Q: The target is a LacI family DNA-binding transcriptional regulator from Microbacterium: MMEGTSHERATLADVALFAGVSRSTASRVLTGSPNVSATACDAVQKAVEALGYVPDIAARSLAMRRDPGRSKTP
The starting antibody Fv, with heavy (HC) and light (LC) chains each numbered sequentially, is: VH: EVQLQQSGPELVKPGASVKVSCKASGYTSTRALMYWVKQNHGESLEWIAYIHPKYDIPFYNQKFQGKATVTLDKSSSTAFMHLNSLTSEDSAVYYCARKQDDYFFWGQGTLVTVSA VL: QAVVTQESALTTSPGETVTLTCRSSTGAVLEENSVNWVQEKPDHLFSGLIGVTNKRLPGVPARFSGSLTGDKAVLTITGAQTEDEAIYFCALNYNNHLVFGGGTKLTVL

A model of the two together, with the target as the first chain:
Amino acid sequence: MMEGTSHERATLADVALFAGVSRSTASRVLTGSPNVSATACDAVQKAVEALGYVPDIAARSLAMRRDPGRSKTP
Amino acid sequence: EVQLQQSGPELVKPGASVKVSCKASGYTSTRALMYWVKQNHGESLEWIAYIHPKYDIPFYNQKFQGKATVTLDKSSSTAFMHLNSLTSEDSAVYYCARKQDDYFFWGQGTLVTVSA
Amino acid sequence: QAVVTQESALTTSPGETVTLTCRSSTGAVLEENSVNWVQEKPDHLFSGLIGVTNKRLPGVPARFSGSLTGDKAVLTITGAQTEDEAIYFCALNYNNHLVFGGGTKLTVL
Repeated sequence: MMEGTSHERATLADVALFAGVSRSTASRVLTGSPNVSATACDAVQKAVEALGYVPDIAARSLAMRRDPGRSKTP
Repeated sequence: EVQLQQSGPELVKPGASVKVSCKASGYTSTRALMYWVKQNHGESLEWIAYIHPKYDIPFYNQKFQGKATVTLDKSSSTAFMHLNSLTSEDSAVYYCARKQDDYFFWGQGTLVTVSA
Repeated sequence: QAVVTQESALTTSPGETVTLTCRSSTGAVLEENSVNWVQEKPDHLFSGLIGVTNKRLPGVPARFSGSLTGDKAVLTITGAQTEDEAIYFCALNYNNHLVFGGGTKLTVL
């Protein structure tokens, strides 16, 4: 079980703000879309690391492993 | 809609330190950045640092690394900039500027005079 | 790092339309640079005018407008007033690193 945390999880909007890019640019970097600058990729990656950003899908999967008895399986 | 109020002017001696404050009031968003900006003698402007109010994480212009330290007191919505080891080259007007909702809102400026 | 260039001084008259420009040494000024325009009046009175290239801040008179034109950012004052005599700075945003122009001193005679 992960230790309880009082910190709100970072959002895509937080990553974008921190990286100094648009939300759509942050999304394109994180999904591996083409036509993003190397500067944007670097800025977004640094933001992800600094904020401990976890995409909603990964966060949902991690939470299901921590509390396996209450999730509705897709 | 956000208003920024800075602390008053400072007259200090070389080698001293100064701490400038910037209180945010009115509508504030957690998705904002608080910047510090220096206005040099020639009217030129340089960003010093910014701090993320939500995560309390500062970022520094390389030029001011080691000179400036920025912090935030969330309970009072007040940002601080500490300048150390002051010289005459640090004499300037210092502004806080808050990036919020795609706008920059400026404080009124704080004059720092370093006089031997 | 980019160098941002503005006219050093411009003179206009009340009622005239005046255009201030802001150029980047790295190429065209883009929407992603989120250009900001700031007015400085005597005694270091700084007021934001335009954010995100073309959005007026609340309380800014409608005679101020911002745009991208060609390779540059532009601040237009339509029907300049004597109170618009000030120094105007543009700032370009490069991933939260701000680069300011040198400022344009506008004289209204």

A: All structures and binding effects here are computed and would need confirming by experiment.

Q: In CDR-H1, HC R31 hydrogen-bonds to target T11, rests against A13 and forms a salt bridge with D14. In CDR-H2, HC Y50 grazes target F18. Do R31Y and Y50M together improve affinity over the start, our first reference?

A: No, predicted affinity is poorer, and no reliable pose emerges. Tyrosine lacks the charge to pair with D14, but either mutation could be responsible.

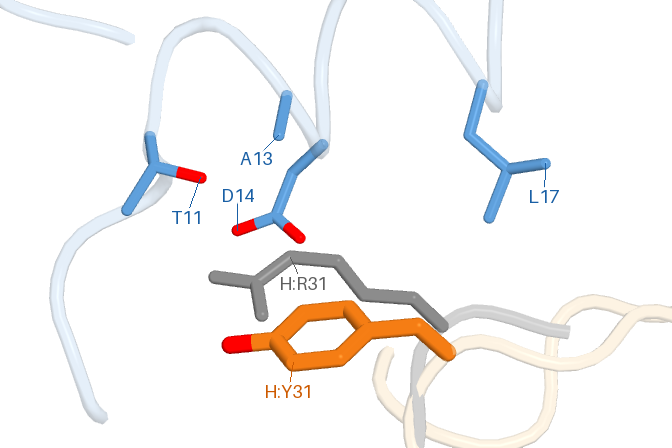
HC R31Y overlaid on the reference pose near target T11, A13, D14 and L17, with the old side chain gray, the new orange and target residues blue. Only one of the repeated predictions is pictured each time, with dashes for its possible hydrogen bonds; the discussion ignores those that don't recur across predictions.

Q: HC I57, in CDR-H2, sits against target F18. With I57W, does the binder hold on differently?

A: Yes, its modelled hold weakens, and its placement is uncertain. Tryptophan may be too bulky here.

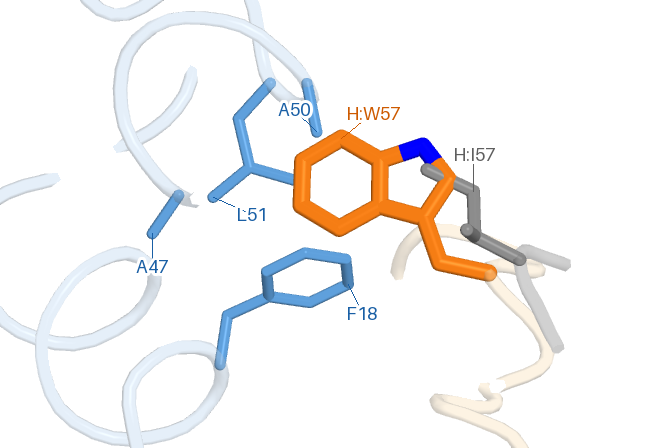
HC I57W overlaid on the reference pose near target F18, A50 and L51.

Q: What is the expected effect of HC I57V at that same F18 contact?

A: It is expected to enhance binding and becomes the reference. Valine touches target F18, A50 and L51, while HC Y50 now packs against F18 and hydrogen-bonds to its backbone. Contacts from HC H52 to L17 and HC K54 to D14 drop out. The smaller side chain may let the loop settle closer.

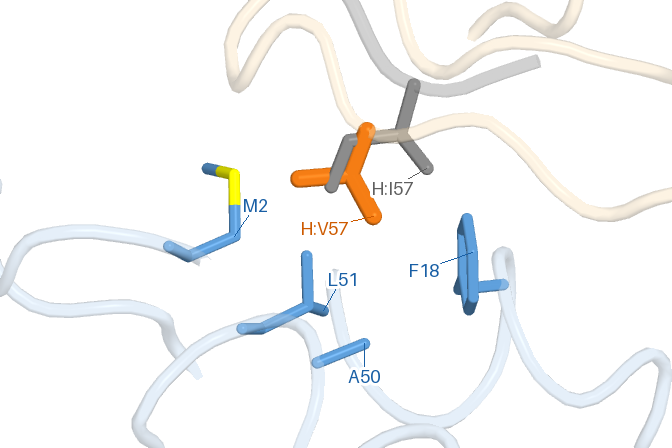
HC I57V with target F18, A50 and L51.

Q: HC P58, in CDR-H2, brushes target F18, and LC N95, in CDR-L3, hydrogen-bonds to the backbone of G20. Do P58L and N95E together give better affinity?

A: No, predicted affinity is far poorer, with no dependable pose. Losing proline's rigidity or adding a negative charge could each be the cause.

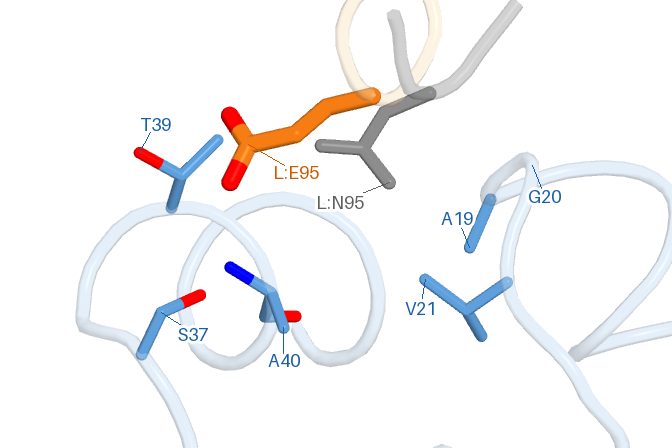
LC N95E overlaid on the reference pose near target G20, V21 and T39.

Q: HC Y55, in CDR-H2, lies against target A10, D14 and L51 and hydrogen-bonds to D14. Does Y55D change the grip?

A: Yes, the predicted grip is much weaker, and the pose is unresolved. Aspartate removes the ring's packing surface and may be repelled by the acidic E8 and D14.

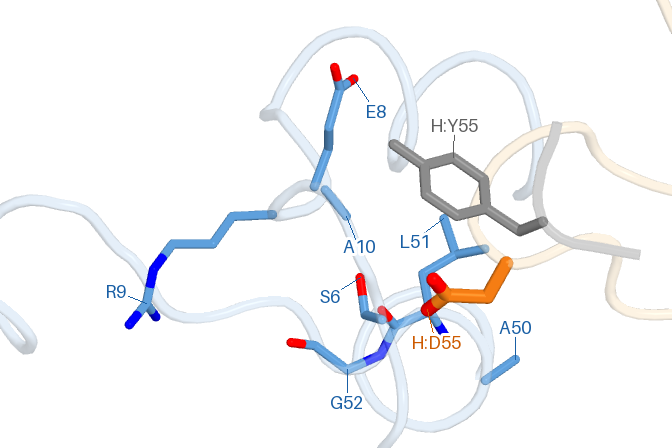
HC Y55D overlaid on the reference pose near target E8, A10 and L51.

Q: What should we expect from LC N95T, replacing the asparagine bonded to target G20?

A: Binding is expected to improve, making this the reference. Threonine gives up that hydrogen bond and packs against target A43. Its methyl group probably suits the small nonpolar surface of this helical alanine.

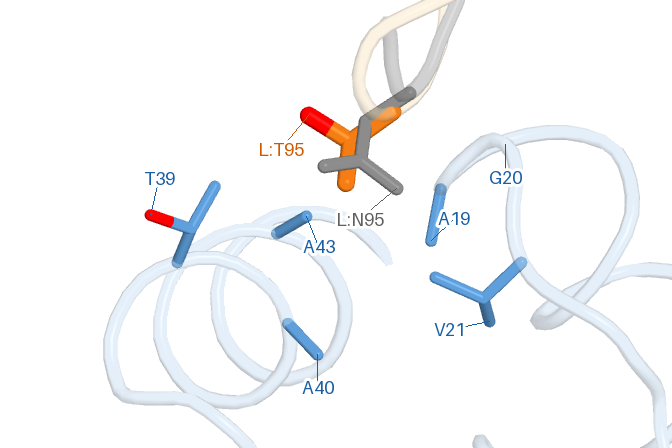
LC N95T with target G20, T39 and A43.

Q: HC V57 touches target F18, A50 and L51. Does V57L raise affinity?

A: No, computed affinity falls. Leucine keeps only F18, and HC Y50 loses its F18 contacts, although HC R31 gains packing on A13 and L17. The longer side chain seems to fit less well.

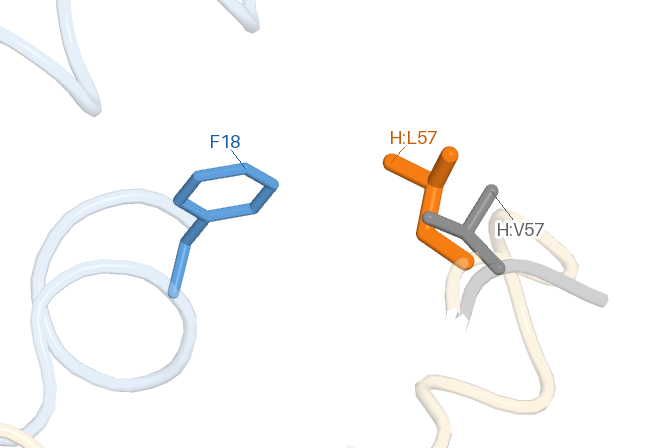
HC V57L with target F18, the old binder overlaid on the new pose.

Q: If HC V57I restores isoleucine against those three residues, does the hold differ?

A: Yes, the modelled hold is much weaker. Isoleucine touches all three, while HC F59 loses F18 and HC K54 regains D14. These contacts hardly explain so large a drop, though every residue tried here that is larger than valine fares worse.

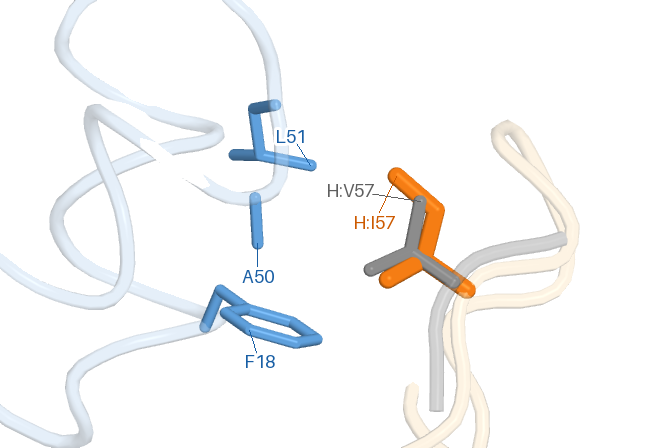
HC V57I with target F18, A50 and L51.

Q: HC L33, in CDR-H1, packs against target L17, and HC Y50 contacts both the side chain and backbone of F18. What is expected from L33F with Y50W?

A: Binding is expected to diminish sharply, and no trustworthy pose appears. Larger rings may crowd the target helix, and Y50's hydroxyl is gone, but the two effects cannot be separated.

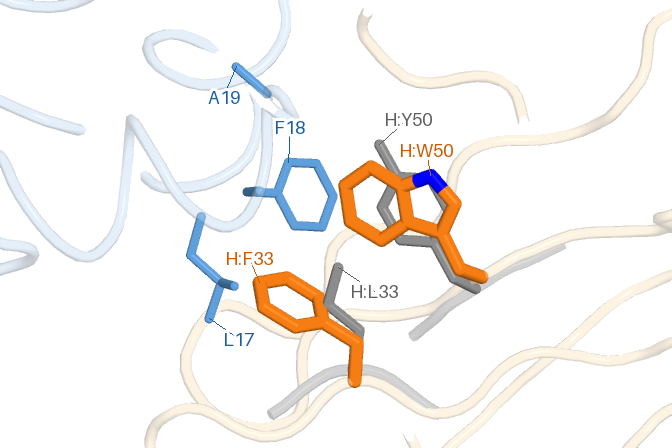
HC L33F and Y50W overlaid on the reference pose near target L17, F18 and A19.

Q: HC P58 only skims target F18. Does P58F give better affinity?

A: No, predicted affinity is far poorer. Phenylalanine finds no lasting contact and the binder shifts, gaining HC R31 contacts but pulling HC Y50 off F18 and HC Y55 off A10. Proline probably helps by shaping the loop.

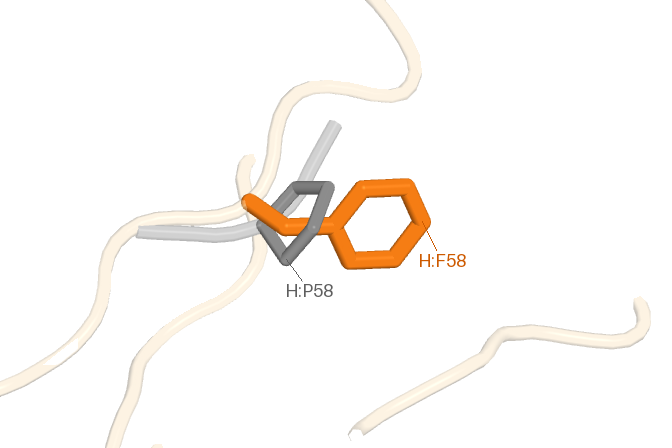
HC P58F, with the old binder overlaid on the new pose.

Q: Does HC L33Y, replacing the leucine against target L17, alter the hold?

A: Yes, the binder is predicted to lose much of its hold, with no clear placement. A rigid ring with a polar tip may not fit this leucine-to-leucine contact.

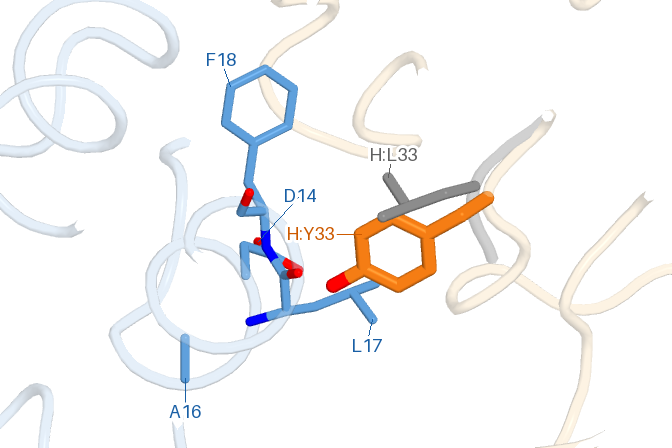
HC L33Y overlaid on the reference pose near target D14, L17 and F18.

Q: What is the expected effect of HC L33M at that L17 contact?

A: Binding is expected to fall steeply. Methionine keeps L17 and adds F18, so the contacts do not explain the loss. Leucine's branched shape may matter more than hydrophobicity alone.

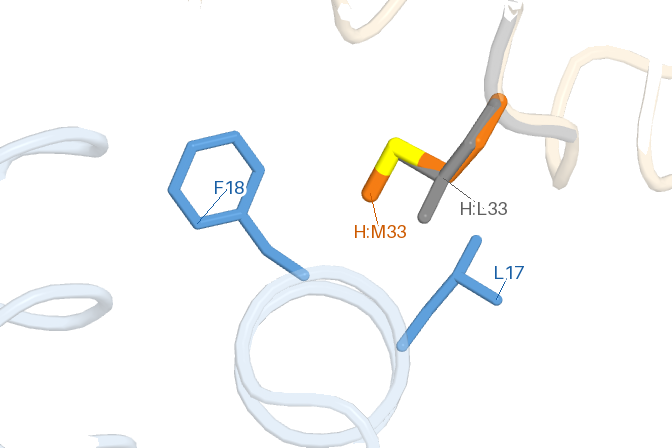
HC L33M with target L17 and F18.

Q: And does HC L33S, again opposite target L17, improve affinity?

A: No, computed affinity is much lower. Serine scarcely reaches L17, and the pose moves: HC H52 and Y55 pick up L17, while HC Y50 and H52 lose F18. Serine is probably too small and polar to fill leucine's place.

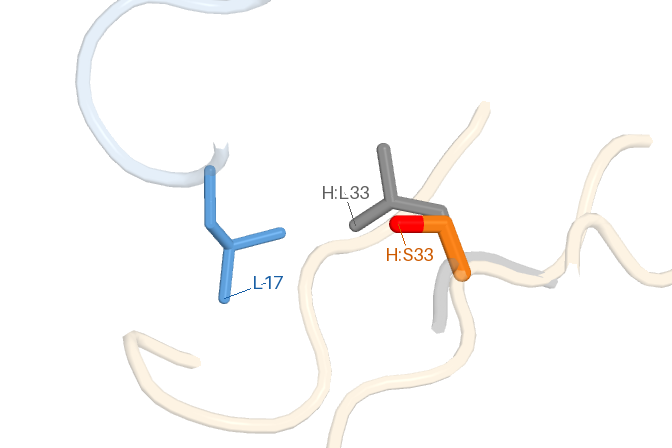
HC L33S with target L17, the old binder overlaid on the new pose.

Q: HC Y55 contacts target A10, D14 and L51. Does Y55R hold on differently?

A: Yes, far more weakly in the model. Arginine packs against F18 instead. HC Y50 loses F18 and HC K54 loses its salt bridge with E8, though HC R31 gains one with D14. Neither charge does well at position 55, suggesting that tyrosine's ring and hydroxyl are what fit.

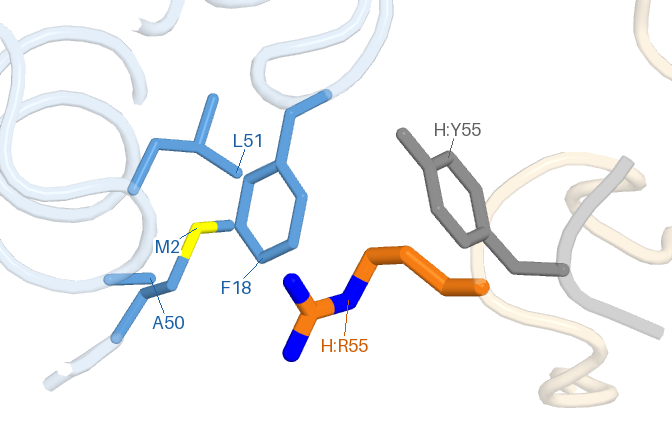
HC Y55R with target F18, A50 and L51, the old binder overlaid on the new pose.

Q: LC N96, in CDR-L3, hydrogen-bonds to the backbone of target L17 and F18 and touches G20. What should N96D do?

A: It is expected to diminish binding greatly. Aspartate makes only a backbone-to-backbone hydrogen bond with A19, and new packing by HC L33 and LC T95 does not compensate. Asparagine's amide can donate hydrogen bonds to carbonyls at the helix end, which a carboxylate would probably repel.

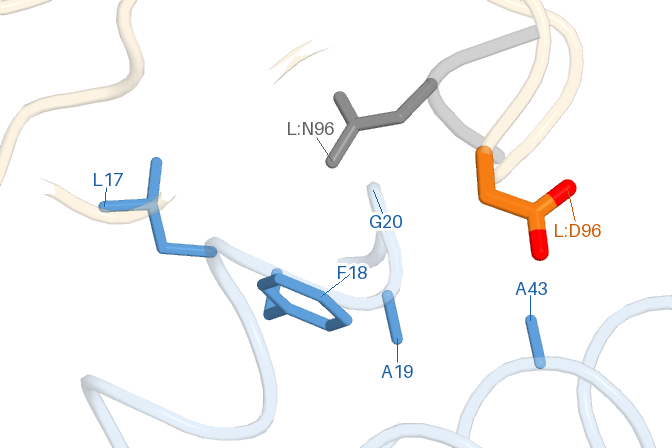
LC N96D with target L17, F18, A19 and G20.

Q: HC H52, in CDR-H2, rests on target F18, while HC K99, in CDR-H3, has no consistent contact. Do H52Y and K99R together give better affinity?

A: Yes, predicted affinity is better, and both enter the reference. Y52 hydrogen-bonds to D14 and packs against D14, L17 and F18, while R99 just brushes L17. HC R31 gains L17 and a hydrogen bond to the A13 backbone, and HC K54 regains D14. Tyrosine plausibly suits this partly acidic, partly nonpolar helix face, but neither mutation is tested alone.

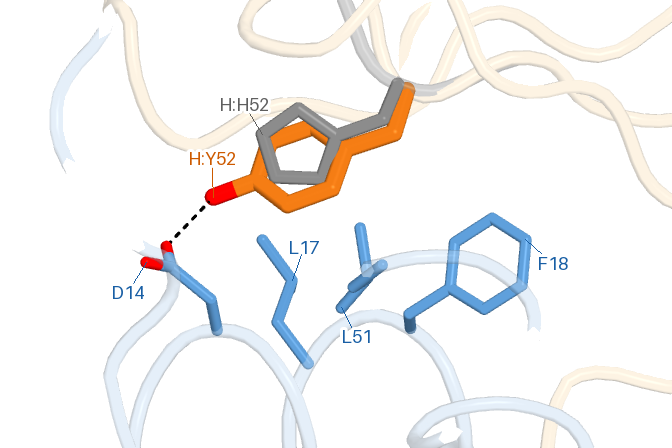
HC H52Y with target D14, L17 and F18.

Q: HC R31 now hydrogen-bonds to the target's A13 backbone, packs against A13 and L17, and pairs with D14. Does R31G change the grip?

A: Yes, the predicted grip loosens greatly. Glycine retains only a faint contact with L17, so the loss of arginine's reach and charge is the likely cause.

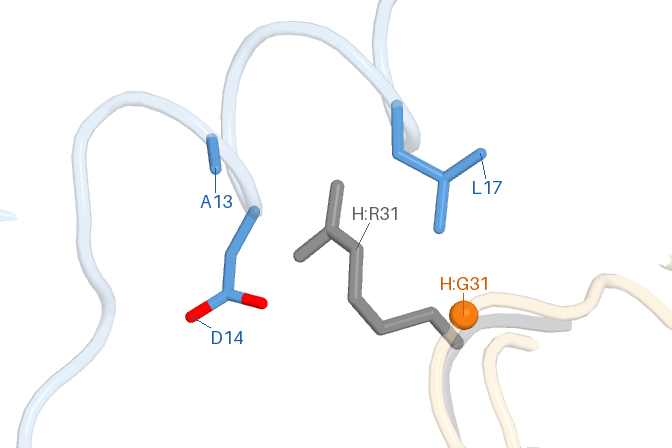
HC R31G with target A13, D14 and L17.

Q: HC V57 touches target F18 and A50, and LC T95 touches A43. What is expected from V57L with T95R?

A: Binding is expected to weaken greatly. Leucine contacts A50 and L51, and arginine lies against T39 instead of A43. HC Y50 and F59 lose their packing on F18, and HC R31 loses its backbone hydrogen bond. V57L is unfavorable alone in an earlier design, so arginine's share is unclear.

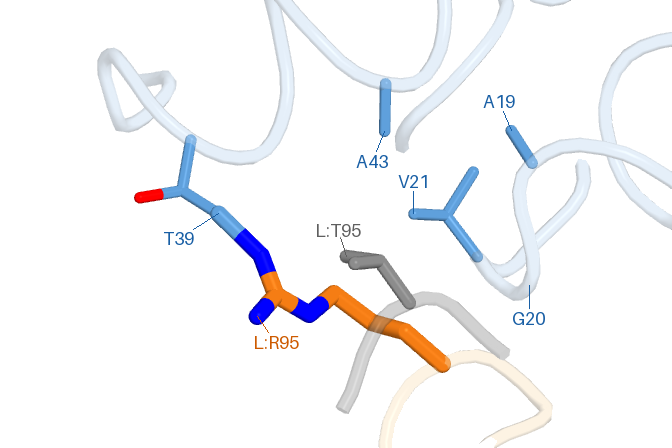
LC T95R with target V21, T39 and A43.

Q: Which design is best overall?

A: The one carrying HC I57V, H52Y and K99R with LC N95T. It has a confidently modelled interface and is predicted to bind far better than the start: VH: EVQLQQSGPELVKPGASVKVSCKASGYTSTRALMYWVKQNHGESLEWIAYIYPKYDVPFYNQKFQGKATVTLDKSSSTAFMHLNSLTSEDSAVYYCARRQDDYFFWGQGTLVTVSA VL: QAVVTQESALTTSPGETVTLTCRSSTGAVLEENSVNWVQEKPDHLFSGLIGVTNKRLPGVPARFSGSLTGDKAVLTITGAQTEDEAIYFCALNYTNHLVFGGGTKLTVL

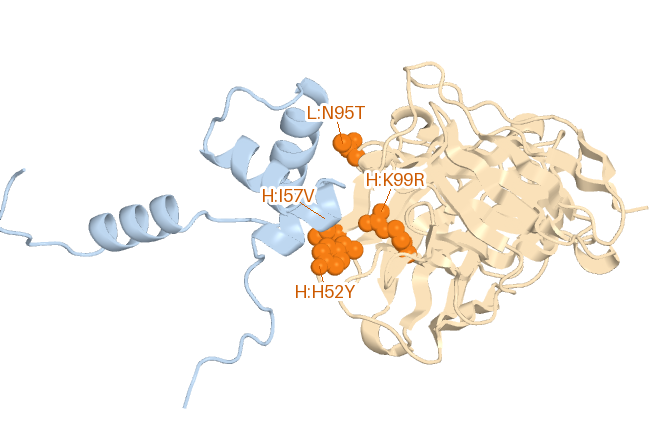
The final complex, with the target pale blue, the binder pale orange and side chains that differ from the start as orange spheres.

Q: What does this target want from a binder?

A: The predictions favor a close fit around the helix bearing target D14, L17 and F18. On the acidic side, HC R31 and K54 supply positive charge to D14, with K54 also reaching E8, while HC Y52 and Y55 combine ring packing with hydrogen bonds to D14. The nonpolar side favors leucine at HC 33 against L17, and HC Y50, V57 and F59 around F18. Y50's hydrogen bond to the F18 backbone disappears in several weaker designs. In the light chain, the models favor a neutral amide at 96 for the target backbone and a compact threonine at 95 against A43.

They disfavor anything larger than valine at HC 57, every replacement tried at HC 33, either charge at HC 55, aspartate at LC 96, and giving up HC R31 or P58.